User: The target is a cytosine methyltransferase from Bacteroidota, possibly a single domain of it.

Target sequence: MQITHNRKELIYFRKKLRNKSTLAEVKLWKHISNRKLDGRKFRRQHSVGFFILDFYCPAKKLGIELDGKHHYRREGIRKDLRKELFLKKHSIRVLRFENKWVFHDLEYVLKTIAATFHD

Starting minibinder: NKELEEYLMMYKYFLAINQRNLAEYLAENKEDGGKDPEVKKEIKIHRSYIASFKAFIAQVKEEIRRLAQ

Predicted structure:
């Protein structure tokens, strides 16, 4: 069976290679790992298809993504529509936070995440 | 072809991530006695992706080989 290589996945991958794990990711992980947030299990760097979620809770099908402010340019703000449609097809909800909120209002970030556990 | 080499690197990258994800889910499944159906679903999903990325790798390696001739 011949498999067609998709340039759109390659473009996403190139961006992912340029974006290393951030201090915000390390900080948030410290507070949600080991079931620390309402007993929910999270995983880091969870792969779904050709996409990677920074954190993922399987029990709630909840992904978390931390974005630097550079990702709010037009190309970043339009959000990867392929990614949005793919995640919706798999019933995965994604919460997105700017990296700065992890440092400046971690309680807000944690409360927002925990609120989805009760939906 | 440089782009084919990039596809190969990408498929290997996603293979490795899925293998790590699978190993973590398998460990959790063993720890909880196989009682979490969502963990079982994730195991199945990651095994499927691992098979897919292995097939992608095999195909792109053959494409690179053919172009080198």
């Amino acid at each position: 069976m011949q498999i067609t290589h998709n340039r759109k996945e390659l473009i996403y991958f190139r961006k992912k290679l340029r974006n290393k794990s951030t201090l915000a990711e390390v900080k948030l992980w410290k507070h949600i790992s080991n079931r620390k947030l309402d007993g929910r299990k999270f995983r880091r760097q969870h792969s779904v298809g050709f996409f990677i979620l920074d954190f993922y809770c399987p029990a709630k099908k909840l992904g978390i993504e931390l974005d630097g402010k550079h990702h709010y340019r037009r190309e970043g703000i339009r959000k990867d529509l392929r990614k949005e449609l793919f995640l919706k097809k798999h019933s995965i909800r994604v919460l997105r936070f700017e990296n700065k909120w992890v440092f400046h209002d971690l309680e807000y970030v944690l409360k927002t995440i925990a609120a989805t556990f009760h939906d | 072809n440089k782009e084919l080499e990039e596809y190969l690197m990408m498929y290997k990258y996603f293979l490795a991530i899925n293998q790590r994800n699978l190993a973590e889910y398998l460990a959790e499944n063993k720890e909880d006695g196989g009682k979490d159906p969502e963990v079982k679903k994730e195991i199945k999903i990651h095994r499927s992706y691992i098979a897919s990325f292995k097939a992608f790798i095999a195909q792109v390696k053959e494409e690179i080989r053919r172009l080198a001739q």

Reply: All structures and outcomes here come from computation, not from measurement.

User: The binder's Tyr13, in its first helix, rests against the target's Phe13 and Ile52. Does histidine in its place damage the interface?

Reply: No, binding is predicted to hold. Histidine keeps the contact with the target's Phe13 but loses Ile52, so a smaller ring seems sufficient. The starting design remains the parent.

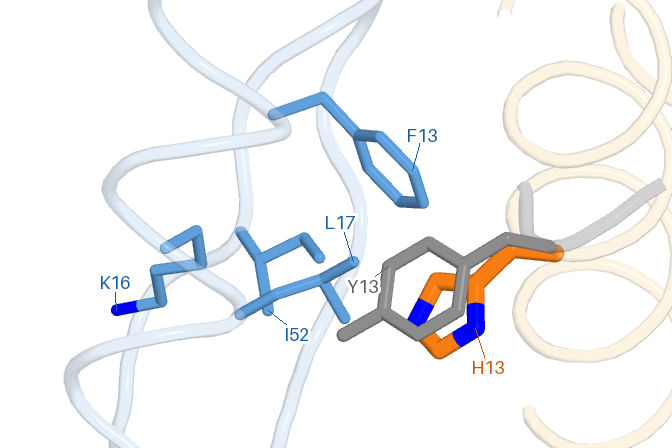
Histidine in place of Tyr13 near the target's Phe13 and Ile52, with the old side chain gray, the new one orange and target residues blue. In every panel, a dashed line is a polar contact in that particular model; the discussion ignores those that don't recur across predictions.

User: What happens with glutamate in place of Tyr11 and alanine in place of Glu42? Tyr11 hydrogen-bonds to the target's His5 and lies against it and Phe50. Glu42, in the second helix, grazes the target's His46, Tyr56 and Pro58.

Reply: Predicted binding drops sharply, and no reliable complex emerges. Replacing a ring with a charge beside Phe50 is a plausible cause, but the two changes cannot be separated.

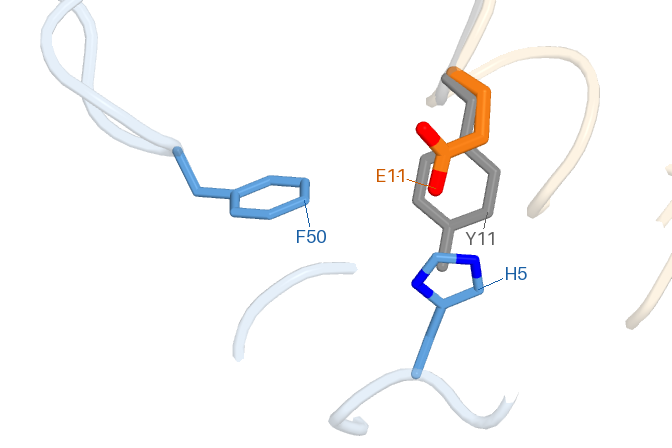
Glutamate in place of Tyr11, with the target's His5 and Phe50.

User: The binder's Lys41 has no lasting contact with the target. Which way does glutamate there move binding?

Reply: Neither way, by prediction. Glu41 only brushes the target's Lys61, and the binder's Glu42 gains a hydrogen bond to the target's Tyr56. The position seems too peripheral for its charge to matter.

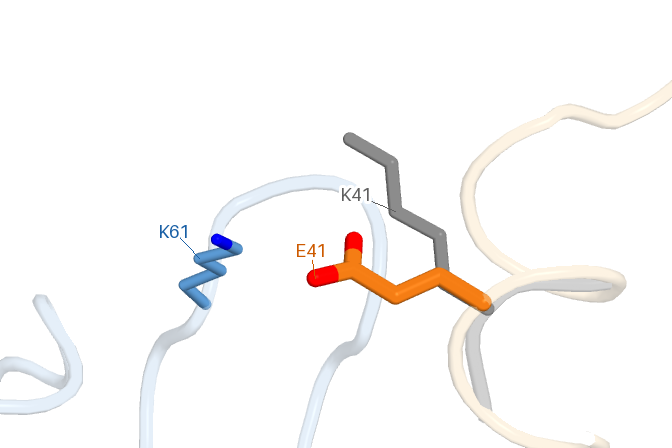
Glutamate in place of Lys41, with the target's Lys61.

User: Take asparagine in place of Glu38, which skims the target's Pro58, Ala59 and Lys61, and valine in place of Ala55, which skims its Ile3. Does the mutant or the parent bind more strongly?

Reply: They look equivalent in the model. Asn38 settles against Pro58, while Val55 makes no consistent contact. These second-helix changes are not kept.

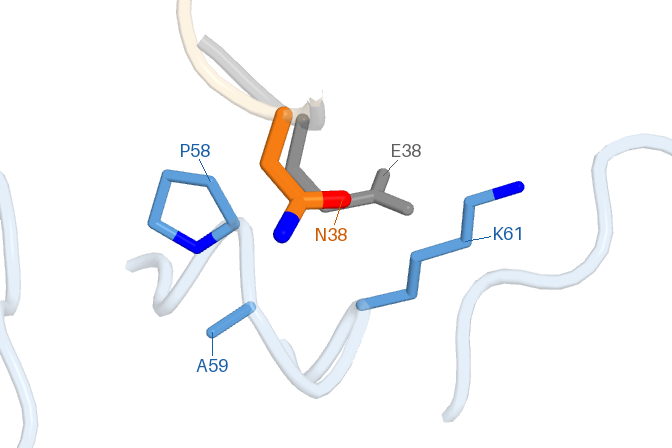
Asparagine in place of Glu38, with the target's Pro58, Ala59 and Lys61.

User: Glu28, late in the binder's first helix, forms salt bridges with the target's Arg35 and Arg43. Would tryptophan there raise or lower binding?

Reply: Lower it greatly, the prediction says, leaving no dependable pose. A bulky neutral ring cannot pair with the arginines as a carboxylate does, which probably explains the loss.

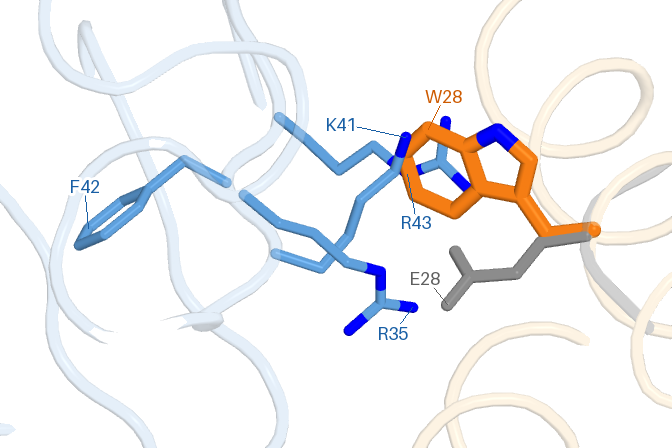
Tryptophan in place of Glu28, overlaid on the parent's pose, with the target's Arg35 and Arg43.

User: Does asparagine in place of Tyr11, the binder's ring against the target's His5 and Phe50, leave binding unchanged?

Reply: No, predicted binding goes down. Asparagine still touches His5 but loses the hydrogen bond and the Phe50 contact, and the binder's Tyr7 loosens too. A short polar side chain apparently cannot do both of tyrosine's jobs.

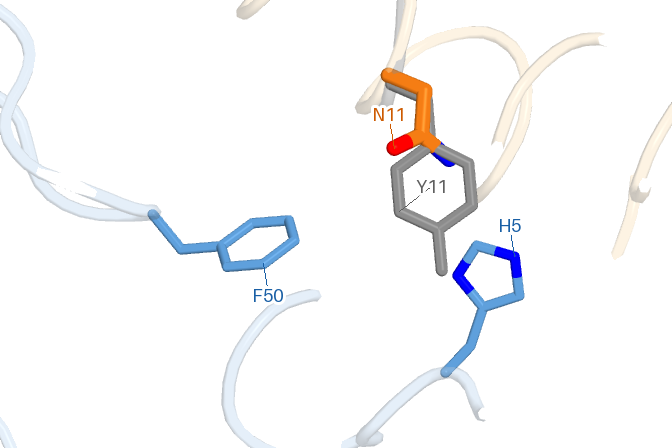
Asparagine in place of Tyr11, with the target's His5 and Phe50.

User: Is arginine in place of Glu42, which lightly touches the target's His46, Tyr56 and Pro58, harmful to the interface?

Reply: Yes, binding is expected to suffer. Arginine makes only faint contacts, and the binder's His46 parts from the target's His46. A positive charge may be unwelcome near the target's Arg43, though the contacts do not establish that.

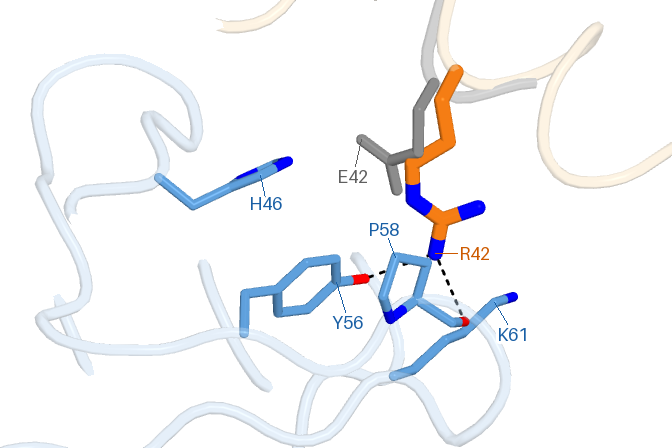
Arginine in place of Glu42, with the target's His46, Tyr56, Pro58 and Lys61.

User: Suppose I put tyrosine in place of Arg20, which hydrogen-bonds from the first helix to the backbone of the target's Gln45. What happens?

Reply: Modelled binding decreases. Tyrosine loses that bond and only grazes the target's Arg44, although the binder's Glu24 gains a salt bridge with the target's Arg43. A flexible hydrogen-bond donor may suit this loop better than a ring.

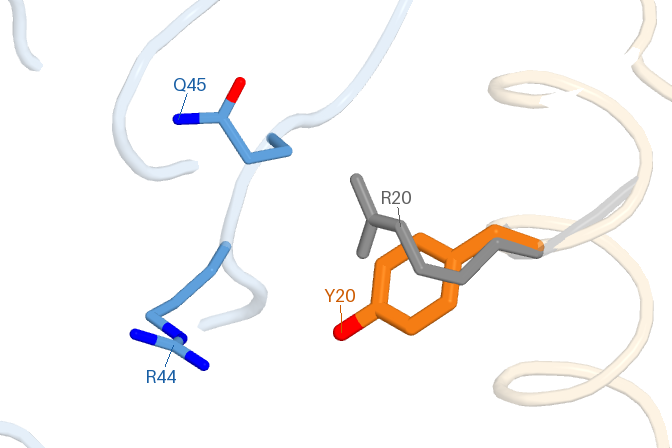
Tyrosine in place of Arg20, with the target's Arg44 and Gln45.

User: Met10 nestles among the target's Glu9, Leu10, Phe13 and Phe50, and Asn21 hydrogen-bonds to the backbone of its Gln45 and Ser47. Where does binding go with lysine in place of Met10 and serine in place of Asn21?

Reply: Far downward in the prediction, with no trustworthy pose. Lysine brings charge to a largely oily patch, and serine may be too short to reach the backbone. Either could be responsible.

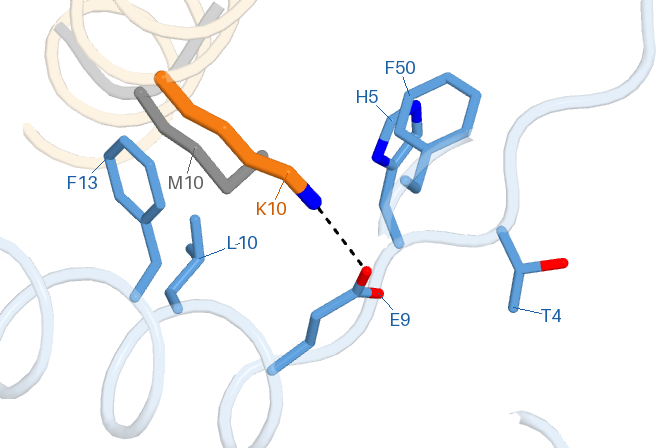
Lysine in place of Met10, with the target's Glu9, Leu10, Phe13 and Phe50.

User: How does arginine in place of Tyr7, with alanine in place of Asn21, rank against the parent? Tyr7 lies along the target's His5, Asn6 and Leu10 and hydrogen-bonds to its Arg7 backbone; Asn21 makes those two backbone bonds.

Reply: The parent is predicted to bind more strongly. The new arginine scarcely reaches His5 and Leu10, alanine holds nothing, and the binder's Tyr25 lets go of the target's His46. Lost packing and lost hydrogen bonds may both contribute.

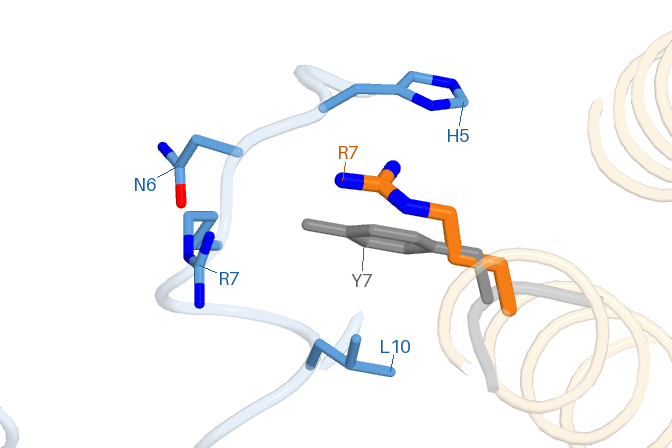
Arginine in place of Tyr7, with the target's His5, Asn6, Arg7 and Leu10.

User: Would histidine in place of Tyr13, together with threonine in place of Ile17, raise or lower binding? Both old residues touch the target's Ile52, and Tyr13 also its Phe13.

Reply: Raise it, by prediction, so this mutant becomes the parent. His13 stays on the target's Phe13, Thr17 meets its Ser47, and the binder's Phe14 gains the target's Phe51. Histidine alone is neutral, which points to threonine or the pairing, perhaps through a better fit against the target's strands.

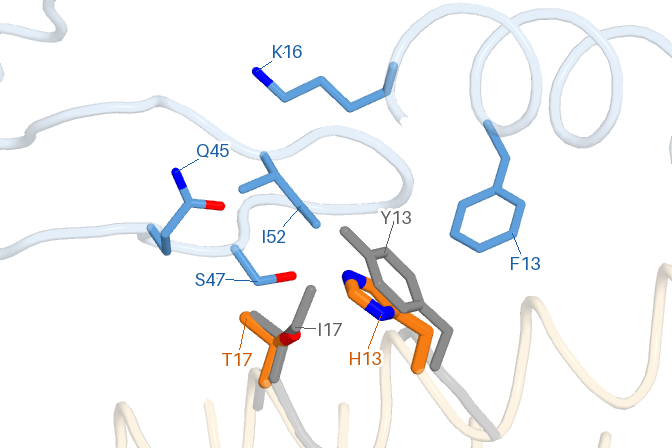
Threonine in place of Ile17 and histidine in place of Tyr13, with the target's Phe13, Ser47 and Ile52.

User: Is binding unchanged with phenylalanine in place of Tyr7 and leucine in place of Thr17? Tyr7 covers the target's His5, Asn6 and Leu10 and bonds to its Arg7 backbone; Thr17 touches its Ser47.

Reply: No, computed binding goes up, and both changes carry forward. Phe7 trades the hydrogen bond for packing against the target's Arg7, and Leu17 spans Ser47 and Ile52. Broader nonpolar contact may be the reason, though neither change is isolated. The binder's Arg20 loses its Gln45 bond here, so that bond alone seems dispensable.

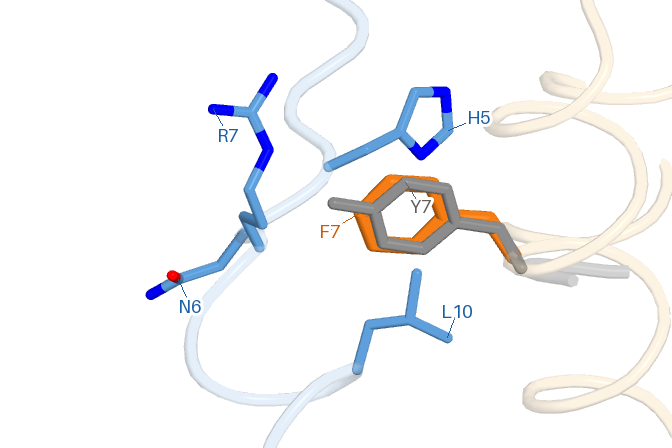
Phenylalanine in place of Tyr7, with the target's His5, Asn6, Arg7 and Leu10.

User: Do leucine in place of Glu28 and threonine in place of Tyr49 damage the interface? Glu28 pairs with the target's Arg35 and Arg43; Tyr49, in the second helix, rests on the target's Gly49 and hydrogen-bonds to its backbone.

Reply: Yes, severely in the prediction, which finds no convincing pose. This echoes tryptophan at 28 and fits a need for negative charge there, but shortening Tyr49 may also cost something.

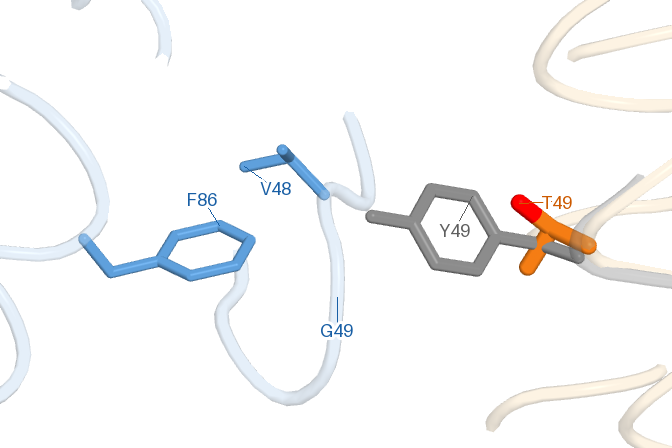
Threonine in place of Tyr49, overlaid on the parent's pose, with the target's Val48, Gly49 and Phe86.

User: Tyr25 contacts the target's Arg43, His46 and Pro58, with a hydrogen bond to that histidine, while Glu42 sits loosely nearby. What follows from methionine in place of Tyr25 and aspartate in place of Glu42?

Reply: Predicted binding stays put, and so does the parent. Met25 retains only Arg43, Asp42 forms a salt bridge with that arginine, and the binder's Glu28 loses the target's Arg35. Gains and losses may cancel.

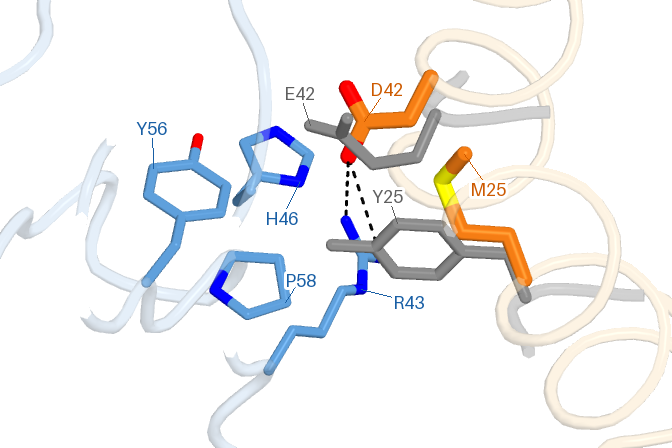
Methionine in place of Tyr25 and aspartate in place of Glu42, with the target's Arg43, His46, Tyr56 and Pro58.

User: Tyr11 hydrogen-bonds to the target's His5 and packs against it and Phe50. In what direction would phenylalanine there move binding?

Reply: Downward, the model suggests. The ring keeps Phe50 but loses His5, as do the binder's Phe7, Val60 and Glu63. The hydroxyl seems to hold His5 in position; given the asparagine result, both ring and hydroxyl appear to matter.

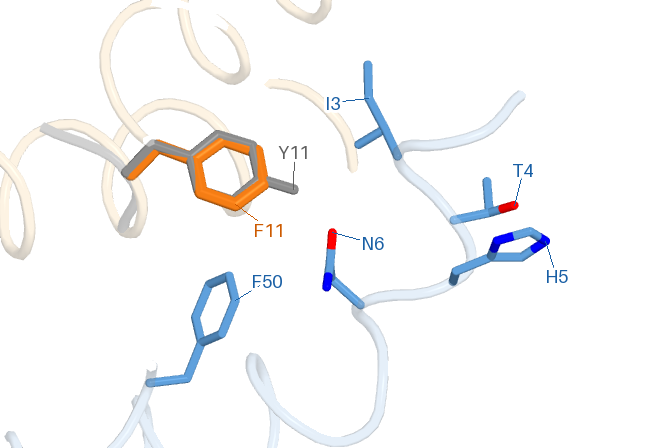
Phenylalanine in place of Tyr11, with the target's Ile3, His5 and Phe50.

User: How does glutamine in place of Phe7, with tryptophan in place of Met10, compare with the parent? Phe7 covers the target's His5 through Arg7 and Leu10; Met10 touches its Glu9, Leu10, Phe13 and Phe50.

Reply: The parent is predicted to be far stronger, and the mutant has no credible pose. Glutamine removes an aromatic surface and tryptophan may overfill methionine's space, but their shares are unknown.

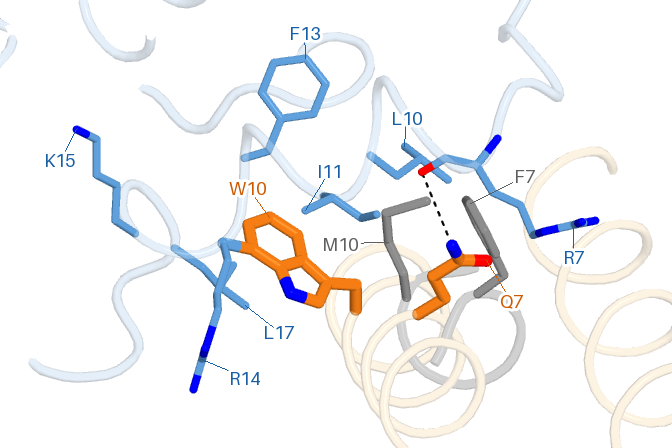
Tryptophan in place of Met10 and glutamine in place of Phe7, with the target's Arg7, Leu10, Phe13 and Arg14.

User: Would valine in place of Glu38, which only brushes the target's Pro58 and Lys61, raise or lower binding?

Reply: It is predicted to raise it, making this the new parent. Valine packs against Pro58. Asparagine also reaches that proline, in a double mutant with no gain, so valine's nonpolar character may be what helps.

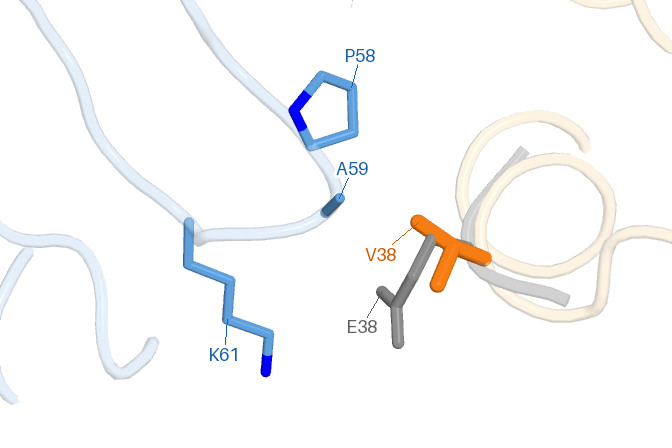
Valine in place of Glu38, with the target's Pro58, Ala59 and Lys61.

User: In the second helix, Ser52 has no regular target contact, and Phe56 leans on the target's Ile3 and Phe50. Do methionine in place of Ser52 and leucine in place of Phe56 leave binding unchanged?

Reply: Yes, it is predicted to stay about level, and the parent stands. Leu56 keeps only Ile3, while Met52 picks up Phe50, possibly compensating.

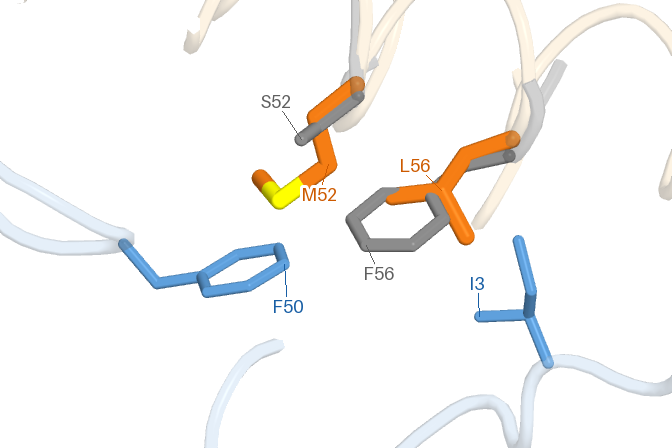
Leucine in place of Phe56 and methionine in place of Ser52, with the target's Ile3 and Phe50.

User: Which design is best overall, and what does this target want?

Reply: The best carries Phe7, His13, Leu17 and Val38, and is predicted to bind far better than the start.

Its sequence: NKELEEFLMMYKHFLALNQRNLAEYLAENKEDGGKDPVVKKEIKIHRSYIASFKAFIAQVKEEIRRLAQ

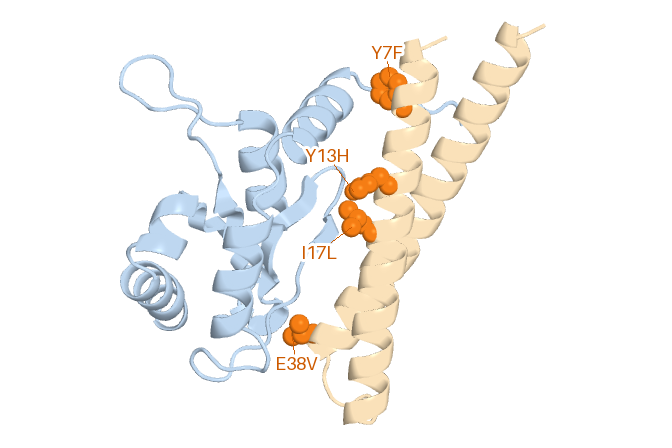
The final complex, with the target pale blue, the binder pale orange and side chains differing from the start as orange spheres.

The predictions favor nonpolar coverage of the target's Leu10, Phe13, Phe50 and Ile52, supplied by the binder's Phe7, Met10, Phe14 and Leu17, plus a small nonpolar residue at 38 against the target's Pro58. Among polar contacts, they favor tyrosine at 11 for the target's His5, glutamate at 28 for its arginines, and Arg20 and Asn21 along the backbone around its Gln45.

They disfavor removing Tyr11's ring or hydroxyl, losing the charge at 28, tyrosine at 20 and arginine at 42. Polar residues at 7, lysine or tryptophan at 10 and shorter side chains at 21 also look risky, though that evidence comes only from paired changes.